Design review: a nanobody against an IclR-type helix-turn-helix domain from Nocardia

The site on this target sets two chemical demands at once. Its middle is greasy, with a tryptophan, a proline, an alanine and a leucine close together, and it calls for snug nonpolar contact. Around that patch stand several arginines, which bring positive charge and long, mobile side chains, along with a few polar groups that would like a hydrogen-bonding partner. A binder has to cover the first without mishandling the second.

The target is an HTH iclR-type domain-containing protein from Nocardia, possibly one domain of a longer chain; domains of this family typically bind DNA. The binder is a nanobody, a single antibody domain that makes contact mainly through three loops, CDR1, CDR2 and CDR3. Every structure and every binding outcome below is a computer prediction, and none has been checked at the bench.

Target sequence: MNRKRIRVVACLTRLGPNQRAVLHCLGDGVARSVAEIAARTGKSDTQVRSCLPSLWALRYVRPVPATGWAIAPDGVRAAALLRTHWR

Starting binder sequence: QVQLQESGGGLVQPGGSLTLSCAASGYTISDYANGWFRQAPGKENEGVAAILSSGGTTTYADSVKGRFTISRDNAKDTVYLRMNSLKPEDTAIYYCASFGSDRDGGTYYEYWGQGTQVTVSS

Predicted structure:
Amino acid sequence: MNRKRIRVVACLTRLGPNQRAVLHCLGDGVARSVAEIAARTGKSDTQVRSCLPSLWALRYVRPVPATGWAIAPDGVRAAALLRTHWR
Amino acid sequence: QVQLQESGGGLVQPGGSLTLSCAASGYTISDYANGWFRQAPGKENEGVAAILSSGGTTTYADSVKGRFTISRDNAKDTVYLRMNSLKPEDTAIYYCASFGSDRDGGTYYEYWGQGTQVTVSS
């Protein structure tokens, strides 16, 4: 049983590979559906949908009614950083 | 073992109020971003409110701004959602969740509760 928790404040701003791909895809400011994001990233619809709650909670993306998802202002800065290190 | 447990759901009349609680165990919630999500029958899961680990910055869905308030009590490892001016459209199962990574670029984790039903009906 593990009741101790390692403090992870610095790690809460880190993104996983799928989250980075989704954010990078939206970095041009174009709103895209889950299916469009999946197609552009090579991820499944399920993988994309799994990223959206955390990206929304971190203020990096916002829903666009009837269309899908777009980058939010805080996400623009994060996506710019990803472009300098994207491989 | 990590657990999130929602409570405080129930039946309420339109215009009424409820406060949901999400008790965390097995980890420290202040190290994570925490959020409330809801799913109504036939609809996709939607973000309702979130609070970041640093500084307590909050995000709300447009449909709930001005009516709902997320807060966190770090001493109790508990996240709250105070819901005022409830509407039939707020009827859903409400889930709490935590998002983040362990120390120094470790594995990314998401923790989800089992949900609590909120029904707004006359």
């Amino acid at each position: 049983m593990n009741r101790k928790r390692i403090r992870v404040v610095a790690c809460l701003t880190r993104l996983g590979p799928n989250q980075r791909a989704v954010l990078h895809c939206l970095g041009d400011g174009v709103a895209r559906s889950v299916a469009e994001i999946a197609a552009r990233t090579g991820k499944s619809d399920t993988q994309v949908r799994s990223c959206l709650p955390s990206l929304w909670a971190l203020r990096y993306v916002r829903p666009v009614p009837a269309t899908g998802w777009a980058i939010a202002p805080d996400g623009v800065r994060a996506a710019a950083l990803l472009r300098t290190h994207w491989r | 073992q990590v657990q999130l447990q929602e409570s405080g759901g129930g039946l309420v009349q339109p215009g009424g109020s409820l406060t949901l609680s999400c008790a965390a165990s097995g980890y420290t919630i202040s190290d994570y971003a925490n959020g409330w999500f809801r799913q109504a029958p036939g609809k996709e899961n939607e973000g309702v409110a979130a609070i970041l680990s640093s500084g307590g910055t909050t995000t709300y869905a447009d449909s709930v701004k001005g009516r709902f308030t997320i807060s966190r009590d770090n001493a109790k490892d508990t996240v709250y959602l105070r819901m005022n001016s409830l509407k039939p459209e707020d009827t859903a199962i409400y889930y709490c969740a935590s998002f983040g990574s362990d120390r120094d670029g470790g594995t990314y984790y998401e923790y989800w509760g089992q949900g609590t039903q909120v029904t707004v009906s006359s």

Residues are numbered sequentially along each chain as shown, not by an antibody numbering scheme.

In the starting model, binder Phe99 in CDR3 lies against target Pro53, Ser54 and Ala57, while binder Phe37 and Trp112, both framework residues, add further nonpolar contact at Pro53. Binder Ala50 and Thr59 in CDR2 meet target Trp56. Charge is answered by binder Glu44, which forms a salt bridge with target Arg49. Binder Tyr108 in CDR3 hydrogen-bonds to target Gln19 and Ser54, and the CDR2 residues Leu52, Thr57 and Thr58 line up along target Leu58 and Arg59.

1. Scored: Phe99 to Leu in the binder. Predicted verdict: a plain loss. The starting design remains the best design so far. Phe99 sits in CDR3 and touches target Pro53, Ser54 and Ala57; Leu99 keeps only Ser54. The pose shifts, and the contacts of Phe37 and Ala50 with target Trp56 and of Trp112 with Pro53 disappear, while binder Glu110 picks up a hydrogen bond to Gln19. Leucine is nonpolar too, so the likely shortfall is the size and flat face of the aromatic ring.

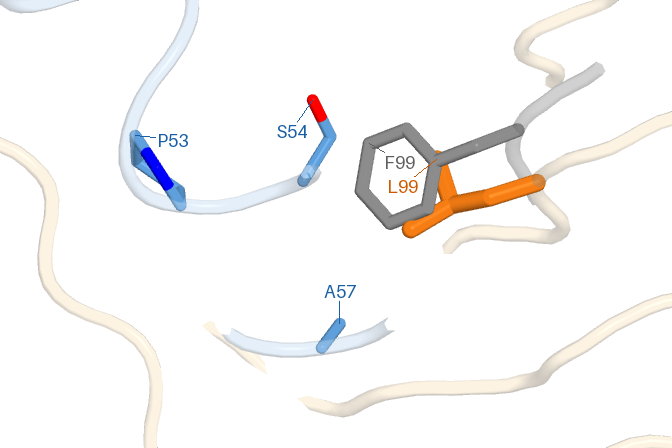
Close-up of binder Phe99 to Leu, with the old side chain in gray, the new one in orange and target residues Pro53, Ser54 and Ala57 in blue. Dashes in these pictures mark polar contacts in a single prediction; the description keeps to bonds found in a majority of the models.

2. Annotation for Thr58 to Asp with Thr59 to Lys: strongly affinity-reducing, as predicted. The best design so far is still the starting one. Both residues are in CDR2. Thr58 gives a hydrogen bond from its backbone to target Arg59, and Thr59 rests against target Trp56. With both changed, the model no longer settles on a trustworthy placement, so the new contacts cannot be read. Two new charges arrive together at a spot served by small, neutral side chains, which may be the trouble, but the step does not say which one matters more.

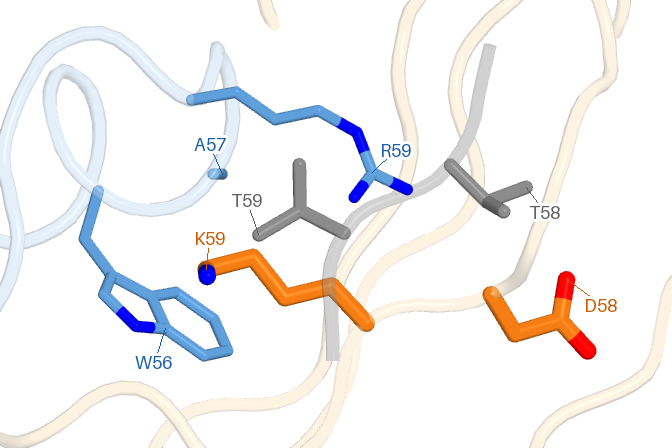
Close-up of binder Thr59 to Lys and Thr58 to Asp, with target residues Trp56, Ala57 and Arg59.

3. Predicted binding verdict, Glu110 to Asn in the binder: steady. The substitution is not carried forward, and the best design so far stays as it was. Glu110, in CDR3, only grazes target Ser50 and Ser54. Asn110 grazes the same two serines and comes near Gln19 as well. The target residues here are polar but uncharged, so the negative charge of glutamate probably earns little, and a neutral polar side chain serves about equally.

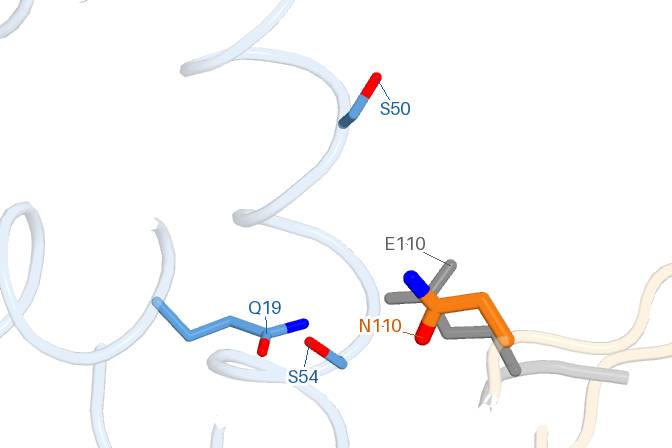
Close-up of binder Glu110 to Asn, with target residues Gln19, Ser50 and Ser54.

4. Scored: Thr28 to Met in the binder. Predicted verdict: a gain. The design carrying Met28 becomes the best design so far, and the next substitutions are made on it. Residue 28 is in CDR1 and has no lasting contact with the target, either as threonine or as methionine. The contacts therefore do not explain the improvement, and it would be unwise to read a new nonpolar contact into it.

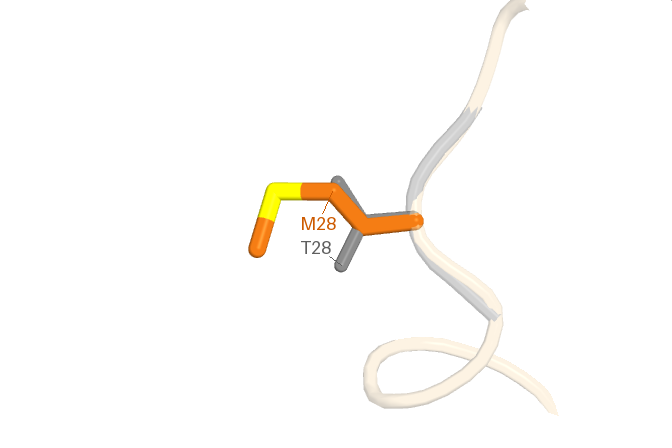
Close-up of binder Thr28 to Met, with the old binder laid onto the new pose and no target residue close enough to be drawn.

5. Annotation for Phe99 to Ala: strongly affinity-reducing in the prediction. The Met28 design stays the best design so far. Phe99 still covers target Pro53, Ser54 and Ala57 in that design. Alanine keeps the nonpolar character but gives up nearly all of the bulk, and the predicted complex loses its definition. Set beside the milder loss with leucine, this suggests that the site wants a large side chain here, not merely a greasy one.

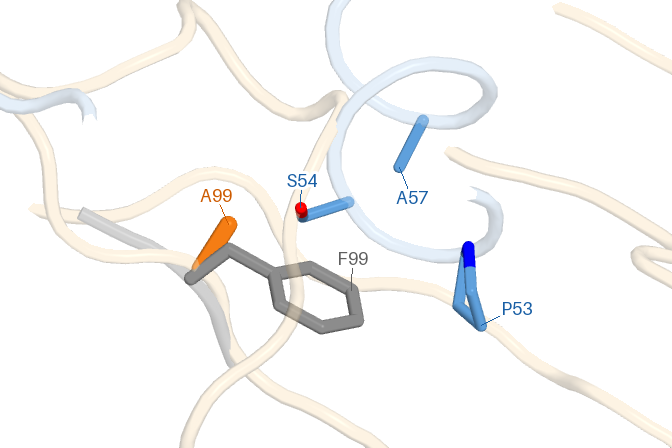
Close-up of binder Phe99 to Ala, with the variant laid onto the earlier design's pose and target residues Pro53, Ser54 and Ala57.

6. Binding verdict, Tyr108 to Val in the binder: much worsened, by prediction. The best design so far is unchanged. Tyr108, in CDR3, reaches along target Arg14, Leu15 and Gln19 and hydrogen-bonds to Gln19 and Ser54. Valine is small and has no polar group to offer, so it can supply neither the reach nor the hydrogen bonds. That is the probable reason the model cannot commit to a pose.

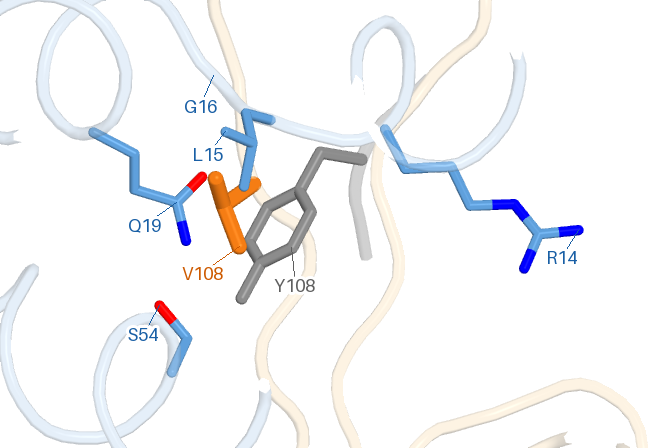
Close-up of binder Tyr108 to Val, with the variant laid onto the earlier design's pose and target residues Arg14, Leu15, Gly16, Gln19 and Ser54.

7. Scored: Ser101 to Tyr with Gly105 to Leu. Predicted verdict: a large loss. Neither substitution is kept, and the best design so far still carries only Met28. Both positions are in CDR3. Ser101 lies against target Arg14, and Gly105 comes only lightly up to Thr13. Each replacement is far bulkier than the residue it displaces, so crowding is a fair guess. The placement is too uncertain to confirm it, and the two cannot be told apart.

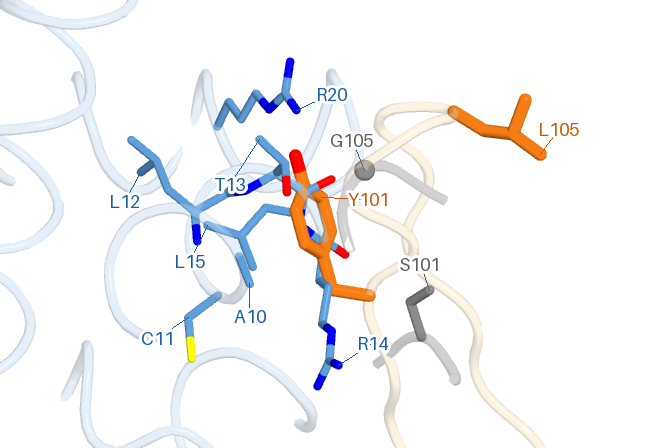
Close-up of binder Ser101 to Tyr and Gly105 to Leu, with the variant laid onto the earlier design's pose and target residues Ala10, Cys11, Leu12, Thr13, Arg14, Leu15 and Arg20.

8. Annotation for Thr59 to Leu: strongly affinity-reducing, again as a prediction. The best design so far does not move. In it, Thr59 does two jobs in CDR2, resting against target Trp56 and hydrogen-bonding to target Arg59. Leucine could in principle still meet the tryptophan, but it cannot hydrogen-bond through its side chain. Losing that polar partner is a plausible cause, since this substitution stands alone, though the model gives no dependable new pose to inspect.

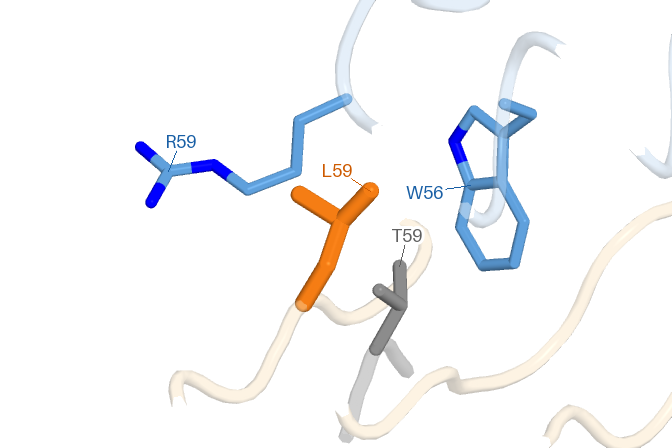
Close-up of binder Thr59 to Leu, with target residues Trp56 and Arg59.

9. Binding verdict, Ser54 to Asp with Phe99 to Asp in the binder: much worsened in the model. The best design so far is retained. Binder Ser54, in CDR2, lies at the margin, lightly near target Arg7, where a negative charge might seem welcome. Phe99 is the CDR3 residue against target Pro53, Ser54 and Ala57, and an aspartate there would put charge where an aromatic ring had been. That mismatch may dominate, but the pair does not isolate it, and the interface is no longer reliably placed.

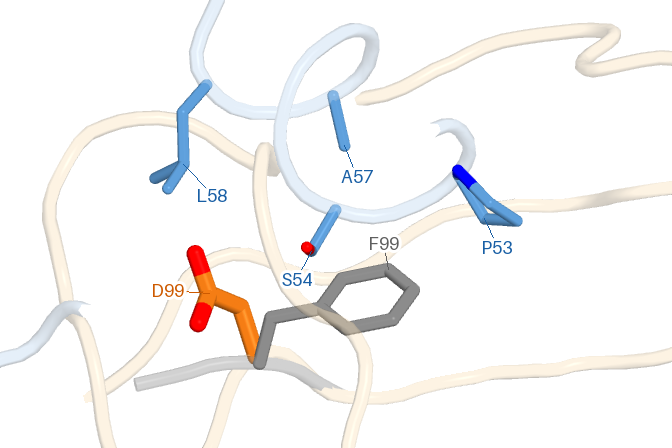
Close-up of binder Phe99 to Asp, with the variant laid onto the earlier design's pose and target residues Pro53, Ser54, Ala57 and Leu58.

10. Scored: Ala50 to Pro with Tyr108 to Gln. Predicted verdict: a large loss. The best design so far holds its place. Ala50, in CDR2, fits against target Trp56 and Ala57; Tyr108, in CDR3, contacts Arg14, Leu15 and Gln19 and hydrogen-bonds to Gln19 and Ser54. Glutamine is polar but has no aromatic ring, so it may not replace the tyrosine's broad contact. How much the proline contributes is unknown, because the predicted pose cannot be trusted and the two changes came together.

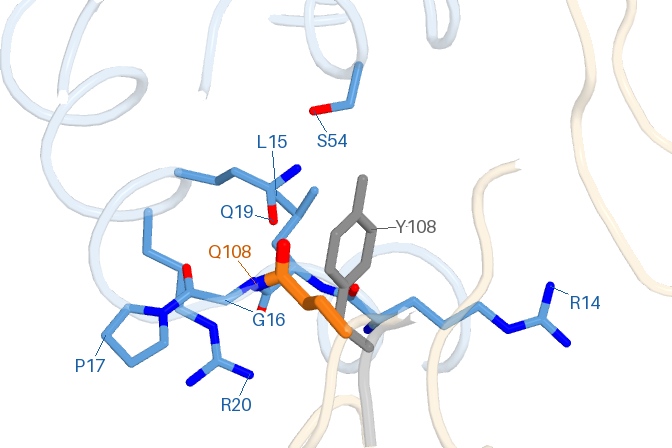
Close-up of binder Tyr108 to Gln, with the variant laid onto the earlier design's pose and target residues Arg14, Leu15, Gly16, Pro17, Gln19, Arg20 and Ser54.

11. Annotation for Tyr108 to His: strongly affinity-reducing, by prediction. Met28 remains the only substitution in the best design so far. Here the new contacts can be read. His108 still touches target Gln19 and hydrogen-bonds to it, but the contacts with Arg14 and Leu15 and the hydrogen bond to Ser54 are gone, and the pose shifts. Histidine is aromatic and polar yet smaller than tyrosine, so the likely lesson is that ring and polarity are not enough without the full reach.

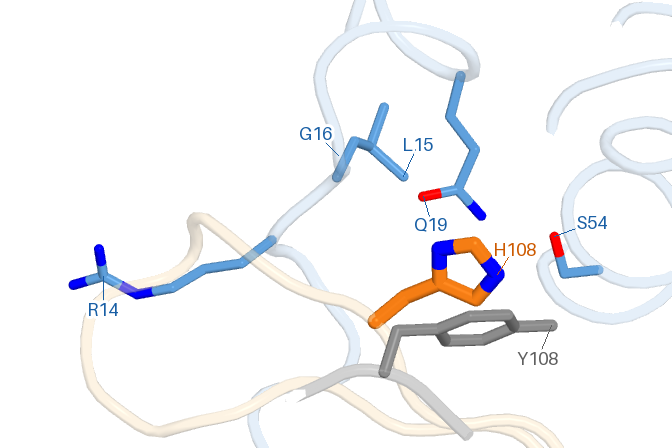
Close-up of binder Tyr108 to His, with target residues Arg14, Leu15, Gly16, Gln19 and Ser54.

12. Binding verdict, Thr57 to Ile with Phe99 to Asp in the binder: much worsened, as computed. The best design so far is untouched. Thr57, in CDR2, lies along target Arg59, and Phe99 covers target Pro53, Ser54 and Ala57. The pair leaves no settled interface to examine. Charge in place of the aromatic ring is again a reasonable suspect, and Ile57 cannot be judged from this result.

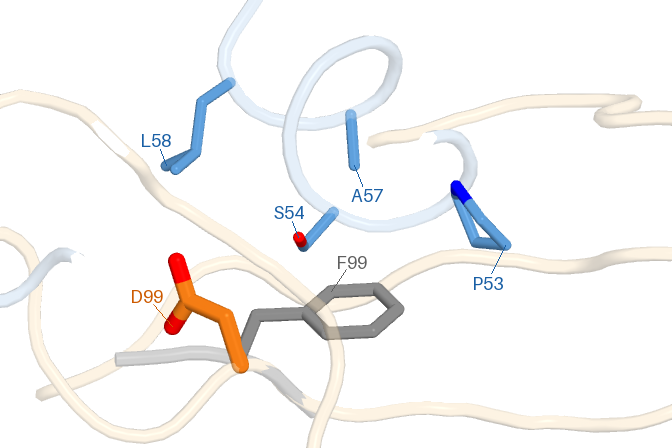
Close-up of binder Phe99 to Asp, with the variant laid onto the earlier design's pose and target residues Pro53, Ser54, Ala57 and Leu58.

13. Scored: Leu52 to Ile with Thr57 to Tyr. Predicted verdict: a large loss. The best design so far continues without either. Both residues are in CDR2: Leu52 touches target Leu58 and Arg59, and Thr57 touches Arg59. Isoleucine is close to leucine in size and character, whereas tyrosine is much larger than threonine, so the bulk at 57 is the more noticeable change. That is only a suspicion, as the pair was not split and the pose is unclear.

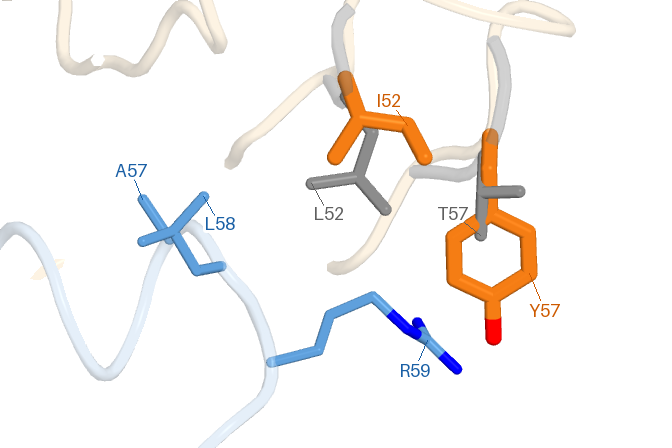
Close-up of binder Leu52 to Ile and Thr57 to Tyr, with the variant laid onto the earlier design's pose and target residues Ala57, Leu58 and Arg59.

14. Annotation for Leu52 to Arg: affinity-reducing in the prediction, plainly but not drastically. The best design so far keeps Leu52. Arg52 still reaches target Leu58 and Arg59 and even gains a salt bridge with target Asp74. It also brings a positive charge close to the positive Arg59. The repulsion probably costs more than the new salt bridge returns.

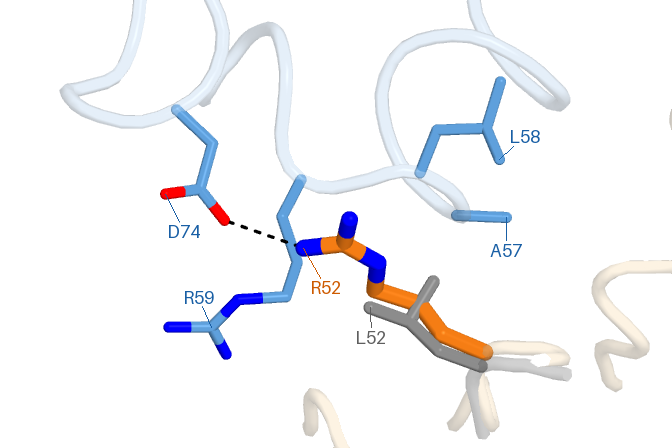
Close-up of binder Leu52 to Arg, with target residues Ala57, Leu58, Arg59 and Asp74.

15. Binding verdict, Thr58 to Pro with Phe99 to Asp in the binder: much worsened, according to the model. The best design so far stands. Thr58 uses its backbone to hydrogen-bond to target Arg59, and proline has no backbone N–H, which could matter if that group is the one involved. Phe99 gives up its contacts with target Pro53, Ser54 and Ala57 at the same time. Without a dependable pose, the loss cannot be divided between them.

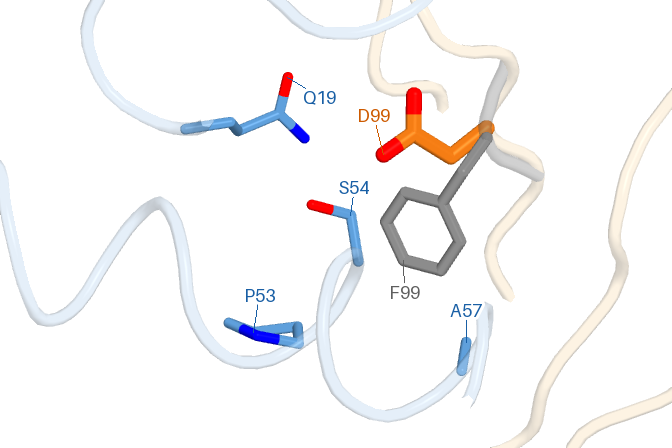
Close-up of binder Phe99 to Asp, with the variant laid onto the earlier design's pose and target residues Gln19, Pro53, Ser54 and Ala57.

16. Scored: Ser101 to Gly with Arg103 to Glu. Predicted verdict: a gain. Both substitutions join Met28 in the best design so far. In CDR3, Ser101 had rested against target Arg14, and Gly101 now only brushes it. Arg103 had no steady contact, while Glu103 comes lightly within range of that same arginine. Replacing a positive charge with a negative one near Arg14 is the likelier source of the benefit, though the glycine was never tried alone.

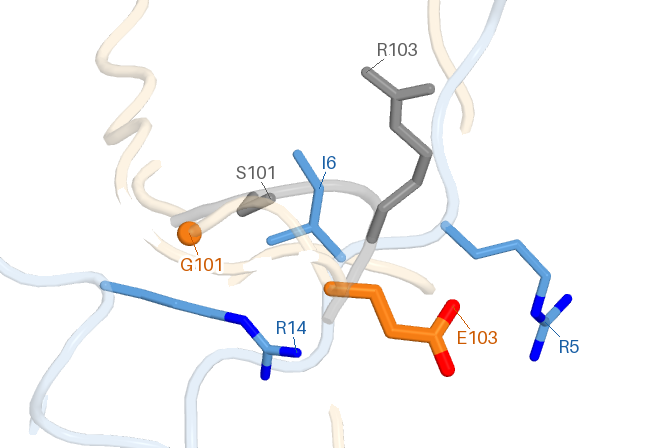
Close-up of binder Arg103 to Glu and Ser101 to Gly, with the old binder laid onto the new pose and target residues Arg5, Ile6 and Arg14.

17. Annotation for Tyr32 to Arg with Gly105 to Thr: affinity-enhancing, as predicted. Both are carried forward into the best design so far. Tyr32, in CDR1, had no steady contact. The side chain of Arg32 hydrogen-bonds to the backbone of target Thr13 and Arg14 and to Tyr60, and lies against Arg14 and Leu58. In CDR3, Thr105 only skims Ala10 and Cys11, where Gly105 had skimmed Thr13. The pose shifts, binder Ala33 gains contact with target Ala57, and Tyr108 lets go of Arg14. Arg32 does sit near the like charge of Arg14, but its new hydrogen bonds probably outweigh that. Thr105's share is unresolved.

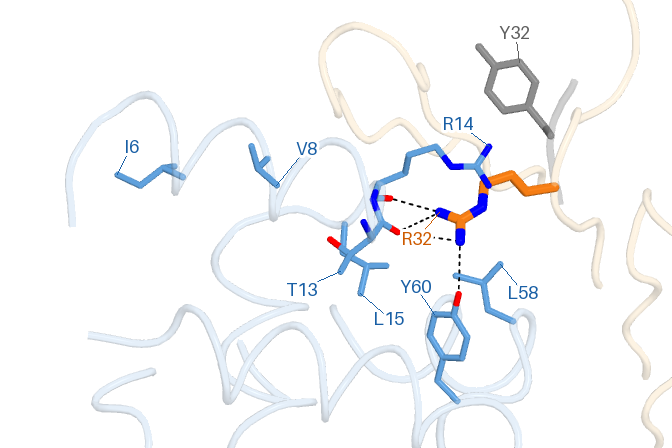
Close-up of binder Tyr32 to Arg, with target residues Ile6, Val8, Thr13, Arg14, Leu15, Leu58 and Tyr60.

18. Binding verdict, Gly106 to Ser in the binder: steady, by prediction. Gly106 is kept in the best design so far. This CDR3 glycine comes lightly near target Ala10, Cys11, Arg14 and Leu15, and Ser106 lightly near Thr13 alone. Elsewhere, Glu103 gains contact with Ala10 and Tyr108 with Arg14, while Arg32 loses its hydrogen bond to the backbone of Thr13. These gains and losses may roughly cancel.

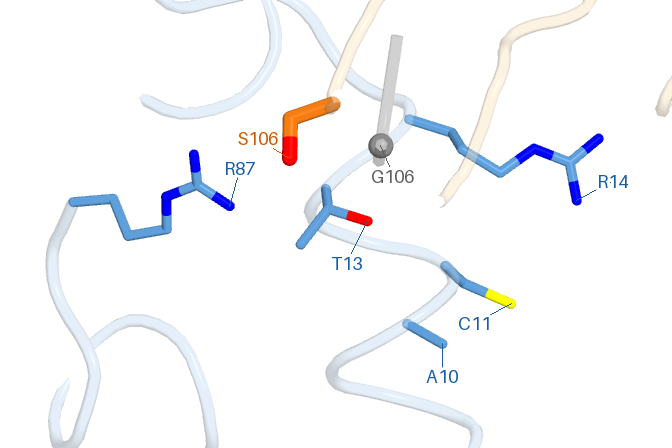
Close-up of binder Gly106 to Ser, with target residues Ala10, Cys11, Thr13, Arg14 and Arg87.

19. Scored: Thr59 to Tyr with Asp102 to Glu. Predicted verdict: a large loss. Neither enters the best design so far. Thr59, in CDR2, contacts target Trp56 and hydrogen-bonds to Arg59; Asp102, in CDR3, passes close to Arg14. Glutamate keeps the charge of aspartate, whereas tyrosine is much bigger than threonine, so size at position 59 is the likelier problem. The pair does not prove it, and the binder's placement is left in doubt.

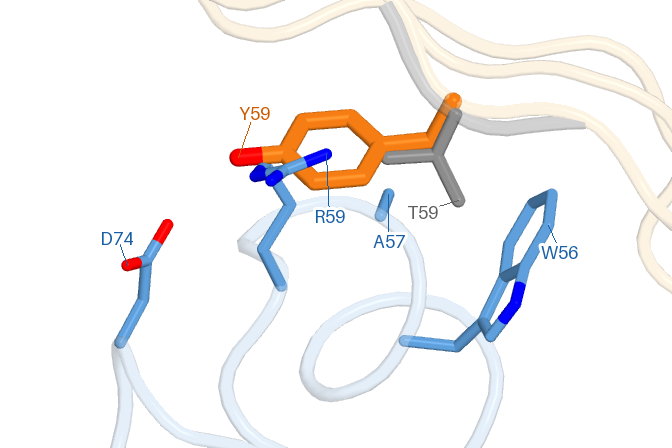
Close-up of binder Thr59 to Tyr, with the variant laid onto the earlier design's pose and target residues Trp56, Ala57, Arg59 and Asp74.

The overall best is therefore the design from step 17, with Met28, Arg32, Gly101, Glu103 and Thr105. It is predicted to bind far better than the starting design, and its modelled interface is confident. In that model Glu103 forms a salt bridge with target Arg14.

Final binder sequence: QVQLQESGGGLVQPGGSLTLSCAASGYMISDRANGWFRQAPGKENEGVAAILSSGGTTTYADSVKGRFTISRDNAKDTVYLRMNSLKPEDTAIYYCASFGGDEDTGTYYEYWGQGTQVTVSS

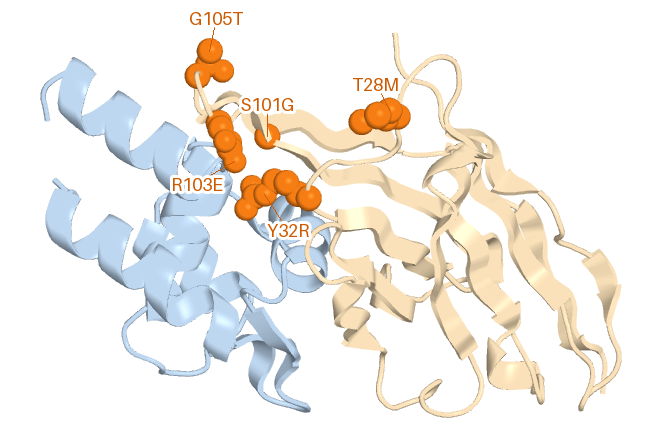
The whole final complex, with the target in pale blue, the binder in pale orange and the side chains that differ from the start as orange spheres.

What this target wants from a binder, as far as the predictions favor anything, is a large aromatic side chain at the greasy center and carefully matched polar groups around it. Position 99 should stay phenylalanine: leucine is worse, alanine much worse, and aspartate fails in every pair that includes it. Position 108 should stay tyrosine, whose size and hydrogen bonds to target Gln19 and Ser54 are not matched by valine or histidine alone, nor by glutamine in a pair.

In CDR2, position 59 favors a small side chain that can also hydrogen-bond. Leucine fails there alone, and lysine and tyrosine fail in company. Position 52 favors a nonpolar residue over arginine, with isoleucine unresolved. Thr57 and Thr58 are best left alone for now, since their replacements were tried only in losing pairs. Phe37, Glu44 and Trp112 hold useful contacts in the model but were never varied, and Ala50 was changed only alongside Tyr108.

Around target Arg14, the predictions favor a negative charge at position 103 and an arginine at position 32 that can hydrogen-bond to the target's backbone, though each arrived with a partner. Positive charge is thus not barred near the target's arginines, but it needs compensating contacts, and at position 52 a salt bridge was not enough. Small residues at 101 and 105 are compatible with the best design, while large ones there failed together. Positions 106 and 110 tolerate the changes tried. Met28 helps for reasons the contacts do not show, so it is worth keeping but not worth turning into a rule.